# Shaping a minibinder against a PhnB-like protein

The target is a PhnB-like domain-containing protein, or one domain of it. Its binding site spans strands, helices and loops rich in methionine, proline and aromatic residues, with several charged side chains among them.

Target sequence: MKIVTSLSFPGTCREAFDFYARALGGRITTTLTYGEAPPEMPVPDQIRDWLMHCWLEVGDQALMGSDMHPDYTPDMHRPKDGFDVTLHAADVDEGRRLFEALADGGEVRMPFAESFWSPGFGGLTDRFGVPWMVNVVAGPDWKPAHERASEA

The binder is a 92-residue miniprotein that meets this site with four strands.

Starting sequence: SEALRKIMEDLIKKFAKVAYEEAKKVAEEKGLDPDIDIDVTPPLFRTKDGSYHLLLVFQLTIPSSGEKVILIVAAKIKGDKVKELGRKVKKN

Co-folded model of the target and the binder:
Amino acid sequence: MKIVTSLSFPGTCREAFDFYARALGGRITTTLTYGEAPPEMPVPDQIRDWLMHCWLEVGDQALMGSDMHPDYTPDMHRPKDGFDVTLHAADVDEGRRLFEALADGGEVRMPFAESFWSPGFGGLTDRFGVPWMVNVVAGPDWKPAHERASEA
Amino acid sequence: SEALRKIMEDLIKKFAKVAYEEAKKVAEEKGLDPDIDIDVTPPLFRTKDGSYHLLLVFQLTIPSSGEKVILIVAAKIKGDKVKELGRKVKKN
């Protein structure tokens, strides 16, 4: 079994996934437009260039996306509150780089910073409306600032 | 509905087998391992006459090479009736 996140966009999937490929250091390996559907499919002209499928590979993991039109593609998916895509970075430099790249043109919800339990943690909504969290995986010897200060 | 769910299940099962056979053929032609991963993205269109135009996308990855074979199926569903409109195979 594997889990793959599928993201929906209102005609901006191509732009969003190009942005994610750059930000995450991934590669888009498949794109399919609605216009590439079998010719028997009556695709409305206004969505011919929209993506019915997009596959982004990041290492051994993936994201998939598609464009949905409220009238032509029924409510199989709509944006919902209460989820985030969380990245677990190996160090603070990587975490900050990922956070700043994804936040470009978006909104910072929680500034990327050290906390009691993490060397770096932050939350954002990107410019396409996708919510992210970035967390740095603490090494076995990491201690929060208050423990380091009290030991001095 | 229950009837739409049943129709969707039958279509997905039928065309997953078709997609697997196409990807296996590509793997064999290239001397690749035919063990295949299948991912499905079934978007639905709804039309104004109460019917559904359905696009099913089957992405099959050949793990030995990372090569992908895509099957796209178009169908129309109206009430309890289903009609395949067409299909298309894309190789990457």

All structures and binding effects here are computed, and none has been measured. Each round mutates the running best and is compared with it.

## Round 1. D39→W and L55→F

Owing to D39→W and L55→F, the complex is predicted to weaken. Binder D39 forms a salt bridge with target K2 and rests against target W55, whereas tryptophan finds no steady partner. Binder F55 keeps the leucine's contacts with target Y34, A37 and M41 and adds M52, which binder I72 loses. The missing salt bridge may contribute, and the starting design is retained.

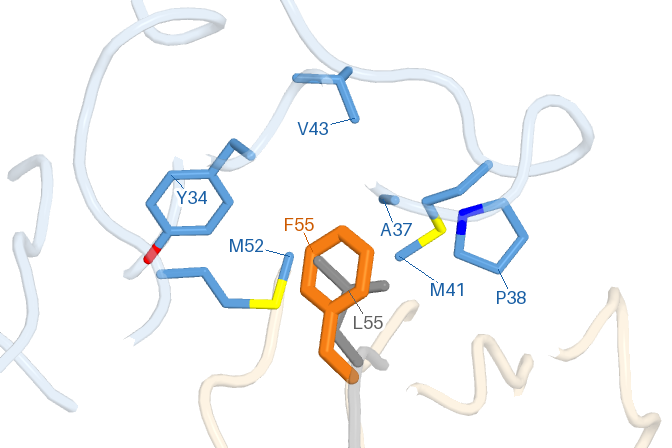
Binder L55→F near target Y34, A37, M41 and M52, with the old side chain gray, the new one orange and target residues blue. The close-ups each come from a single predicted structure, whose polar contacts are dashed; the text follows the consensus of the predictions, so the two can differ.

## Round 2. P43→K and F45→Q

It seems that P43→K and F45→Q, placed in the running best, are unfavorable to predicted binding. Binder F45 lies against target Y34, M41, I47, Y72 and T73, while binder P43 grazes target Y34 and M68. The variant cannot be placed reliably and is dropped. Polar side chains probably suit this largely hydrophobic patch poorly.

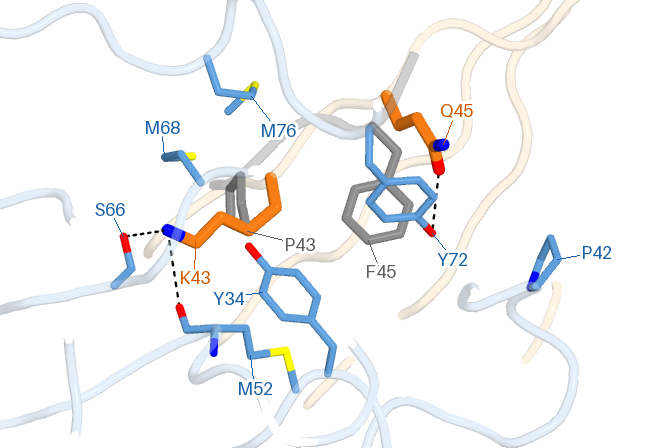
Binder F45→Q and P43→K near target Y34, M52, M68 and Y72.

## Round 3. I38→V and P43→I

The variant with I38→V and P43→I is predicted to bind far more tightly than the running best. On the first strand, isoleucine turns the proline's glancing contact into packing against target Y34, M52, M68 and T73. Binder position 38 has no steady contact before or after, so better hydrophobic filling at 43 is the likelier cause. Both mutations are carried forward.

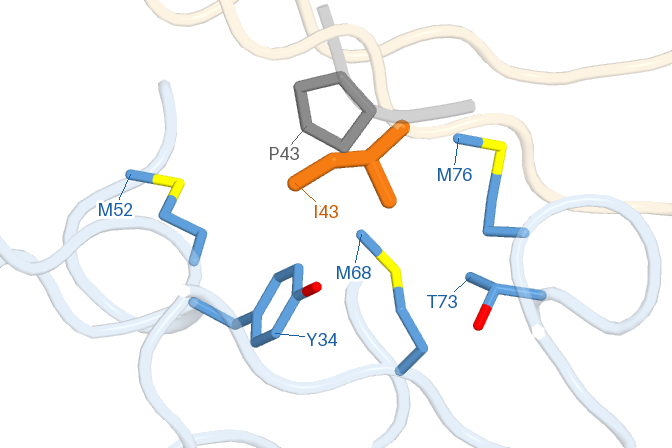
Binder P43→I near target Y34, M52, M68 and T73.

## Round 4. R46→T and G86→V

R46→T with G86→V is strongly unfavorable for modelled binding. Threonine preserves the backbone hydrogen bond to target Y72 but loses the arginine's packing against target P74 and its salt bridge with target D75. On the fourth strand, binder V86 gains contact with target P38 and E40, apparently too little to compensate. Neither mutation is kept.

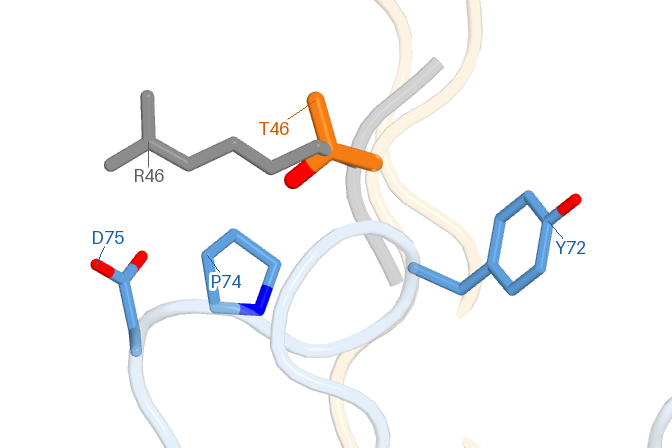
Binder R46→T beside target Y72, P74 and D75.

## Round 5. D37→E and A74→V

For D37→E with A74→V, the computed effect on binding is unfavorable. Binder E37 retains the salt bridge to target K2 but no longer packs against it. On the third strand, valine meets target P38 and M41 as alanine does, while binder L55 loses target A37. Extra bulk may disturb the neighboring fit, and the pair is discarded.

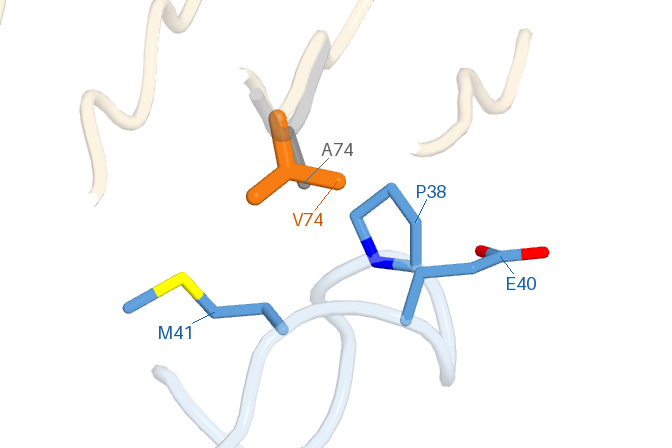
Binder A74→V beside target P38, E40 and M41.

## Round 6. L55→F and P63→D

With L55→F and P63→D, the complex is expected to weaken greatly. Binder L55, on the second strand, sits against target Y34, A37 and M41, and binder P63, in a loop, only brushes target K2. The variant has no dependable pose, so contacts cannot assign the loss to either mutation. The running best stands.

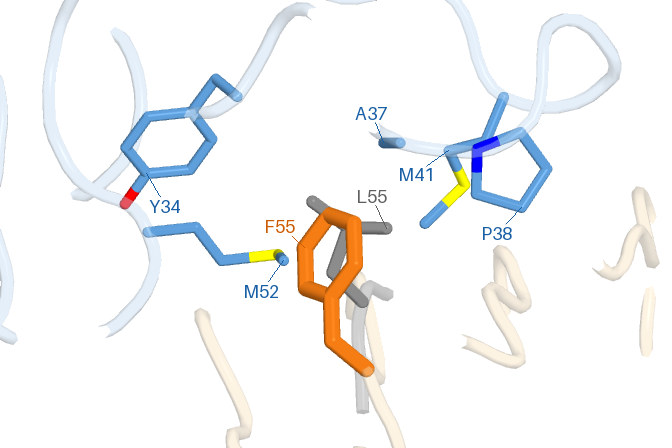
Binder L55→F near target Y34, A37, M41 and M52.

## Round 7. V40→I and I43→F

In the running best, V40→I and I43→F appear very unfavorable to predicted binding. Binder F43 still meets target Y34, M52 and M68 but exchanges T73 for S66, and binder position 40 loses its faint contact with target M64. Binder D39, L44 and L85 also lose contacts, suggesting that the rigid ring may shift the binder. Both mutations are dropped.

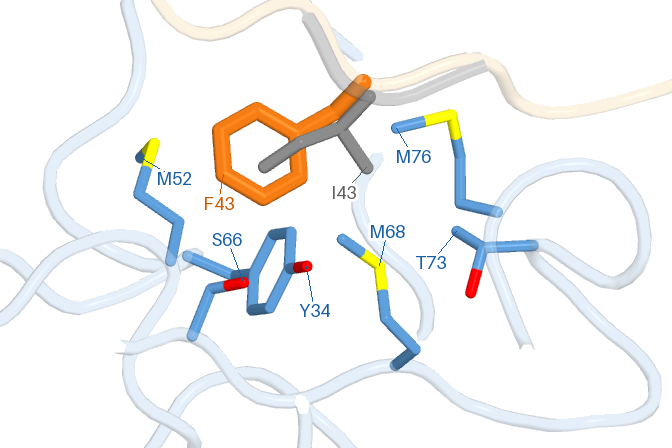
Binder I43→F among target Y34, M52, S66, M68 and T73.

## Round 8. T41→L and A74→W

The variant with T41→L and A74→W is predicted to bind far less tightly than the running best. Binder T41 skims target M52, H53, M64 and S66, while binder A74 nestles against target P38 and M41. Both replacements are larger and may crowd the interface, although no trustworthy pose confirms this. The variant is set aside.

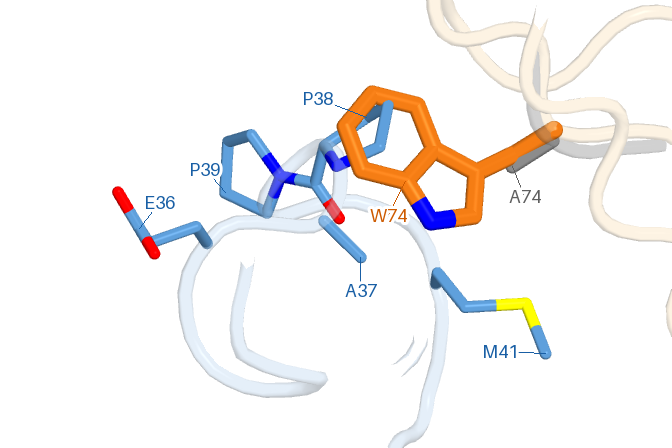
Binder A74→W, laid onto the earlier design's pose, near target A37, P38 and M41.

## Round 9. D39→S and A74→Q

D39→S with A74→Q is highly unfavorable for computed binding. Serine may be too short to keep the contacts of binder D39 with target W55 and M64, and glutamine brings a long polar side chain to the alanine's place beside target P38 and M41. Both explanations are tentative because the binder's placement is uncertain, and neither mutation is adopted.

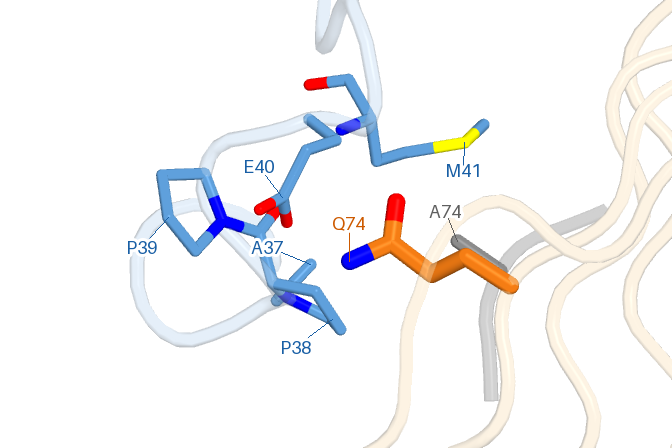
Binder A74→Q, laid onto the earlier design's pose, near target P38, E40 and M41.

## Round 10. A74→G and N92→Q

For A74→G with N92→Q, the predicted effect on binding is roughly neutral. Glycine gives up most of the alanine's contact with target P38 and M41. At the binder's terminus, glutamine forms a hydrogen bond to target T30, which asparagine only grazes. The changes may offset each other or both matter little, and the running best is unchanged.

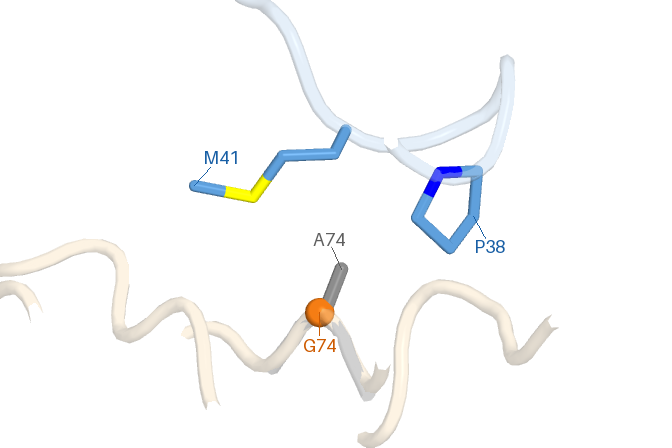
Binder A74→G beside target P38 and M41.

## Round 11. I43→E and L55→S

Owing to I43→E and L55→S, the modelled complex weakens sharply. Binder I43 and L55 both contact target Y34 and between them cover target M41, M52 and M68. A carboxylate and a small hydroxyl group are presumably poor substitutes on this nonpolar surface. No reliable pose emerges, and the pair is rejected.

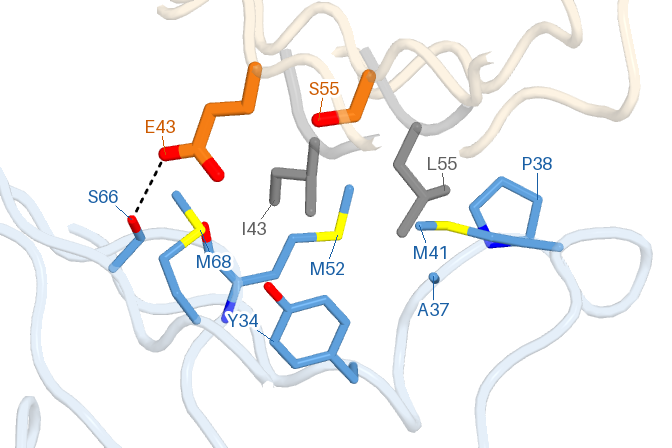
Binder I43→E and L55→S near target Y34, M41, M52 and M68.

## Round 12. H53→I and A74→V

It seems that H53→I and A74→V are strongly unfavorable to predicted binding. In the running best, binder H53 and A74 share target M41 and contact target P42 and P38, respectively. The variant cannot be placed with confidence and is dropped. Since V74 retains a pose in round 5, losing the histidine may add to the damage.

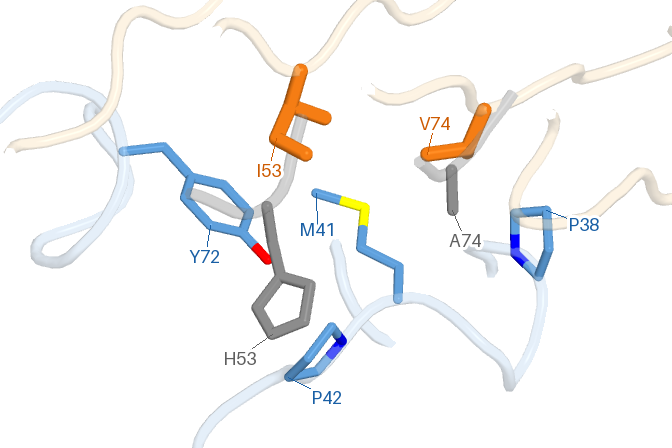
Binder A74→V and H53→I near target P38, M41, P42 and Y72.

## Round 13. L55→F and V57→S

The variant with L55→F and V57→S is expected to bind much less tightly than the running best. Binder F55 adds contacts with target V43 and M52, but serine scarcely reaches target M52 and H53, where valine packs. Binder Q59 also stops packing against target H53. Thinner packing along the second strand may outweigh the gains, and neither mutation is kept.

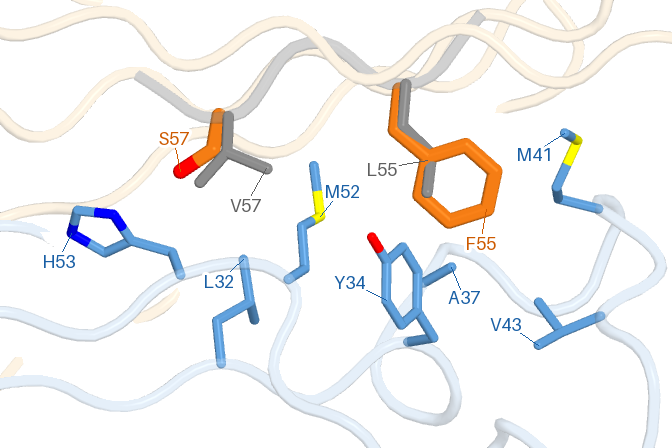
Binder L55→F and V57→S near target Y34, V43, M52 and H53.

## Round 14. K48→P, I70→L and K91→Y

Together, K48→P, I70→L and K91→Y are favorable for predicted binding. On the third strand, leucine settles against target T30 and L32, which isoleucine only brushes, and binder N92 gains a hydrogen bond to the backbone of target T29. Binder positions 48 and 91 have no steady target contact in either form. Leucine's different branching plausibly helps, though it is not tested alone, and all three are carried forward.

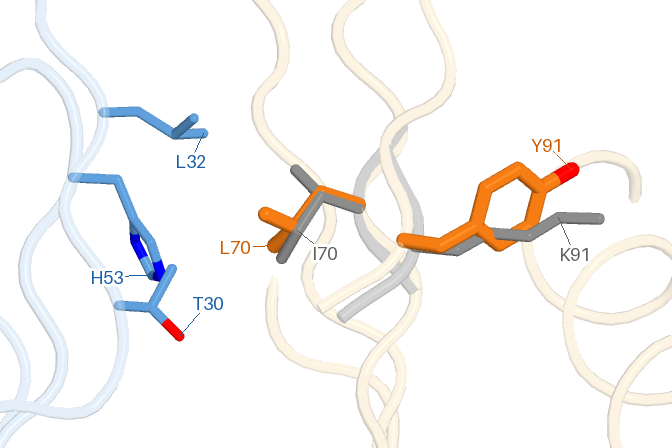
Binder I70→L and K91→Y, with target T30, L32 and H53.

## Round 15. P42→K and L60→A

For P42→K with L60→A, the computed effect on binding is favorable. Lysine, like proline, only skims target M68 and M76, and binder position 60 makes no steady target contact. The contacts do not explain the gain, although removing a proline might regularize the first strand. Both mutations join the running best.

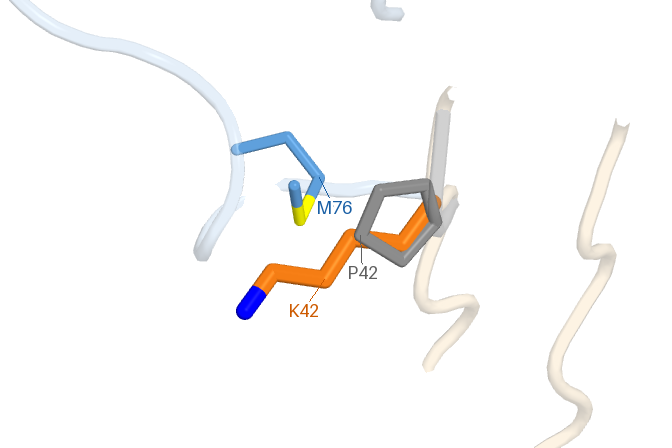
Binder P42→K near target M76.

## Round 16. I43→W and L55→S

With I43→W and L55→S, the complex is predicted to weaken greatly. Tryptophan keeps only target M68 of the isoleucine's partners, and serine keeps only target M41 of the leucine's. Binder F45 also loses target Y34 and M41. One side chain is probably too large for this patch and the other too small, and both are discarded.

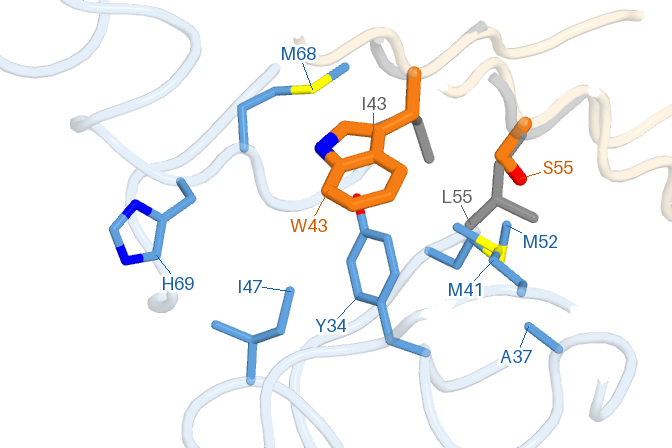
Binder I43→W and L55→S near target Y34, M41, M52 and M68.

## Round 17. F45→K and L55→M

Placed in the running best, F45→K and L55→M seem very unfavorable to modelled binding. Lysine retains only target Y72 from the phenylalanine's broad footprint, and binder R46 loses its backbone hydrogen bond to that residue. Methionine preserves the leucine's contacts and adds target M52, so the missing ring is the likelier cause. The pair is not adopted.

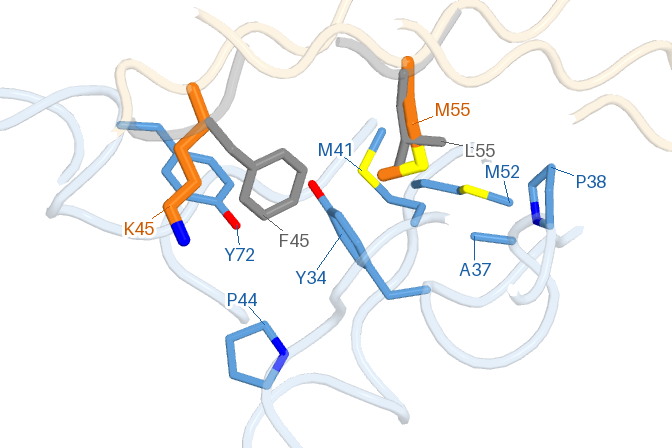
Binder L55→M and F45→K near target Y34, M41, M52 and Y72.

## The final design

The best design comes from round 15 and carries I38→V, P42→K, P43→I, K48→P, L60→A, I70→L and K91→Y. It is predicted to bind far better than the starting design, through a confidently modelled interface.

Final sequence: SEALRKIMEDLIKKFAKVAYEEAKKVAEEKGLDPDIDVDVTKILFRTPDGSYHLLLVFQATIPSSGEKVLLIVAAKIKGDKVKELGRKVKYN

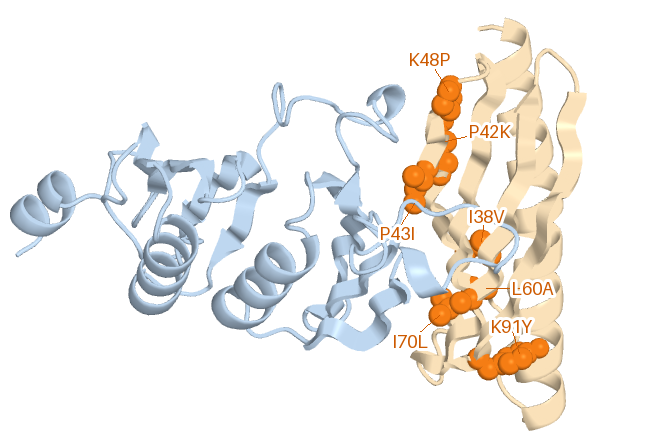
The final complex, with the target pale blue, the binder pale orange and side chains that differ from the start as orange spheres.

## What the target wants from a binder

The predictions favor a hydrophobic center, with binder I43, F45 and L55 gathered around target Y34 and nearby methionines. They favor a medium branched side chain at 43, an aromatic ring at 45 and leucine at 55. Binder H53, V57, L70 and I72 extend the packing, and position 74 fares best when small, as alanine or glycine.

Around this center, the favored design pairs binder R46, K68 and K90 with target D75, E57 and E36, respectively. It also keeps binder D39 against target W55 and M64, along with hydrogen bonds from binder Q59, K88, N92 and the backbone of R46.

Because mutations are always tested in combination, individual preferences remain inferences. Within that limit, the predictions disfavor charged or aromatic residues at binder position 43, polar replacements at 45, 55 and 57, phenylalanine at 55, added bulk at 74 and loss of the arginine at 46.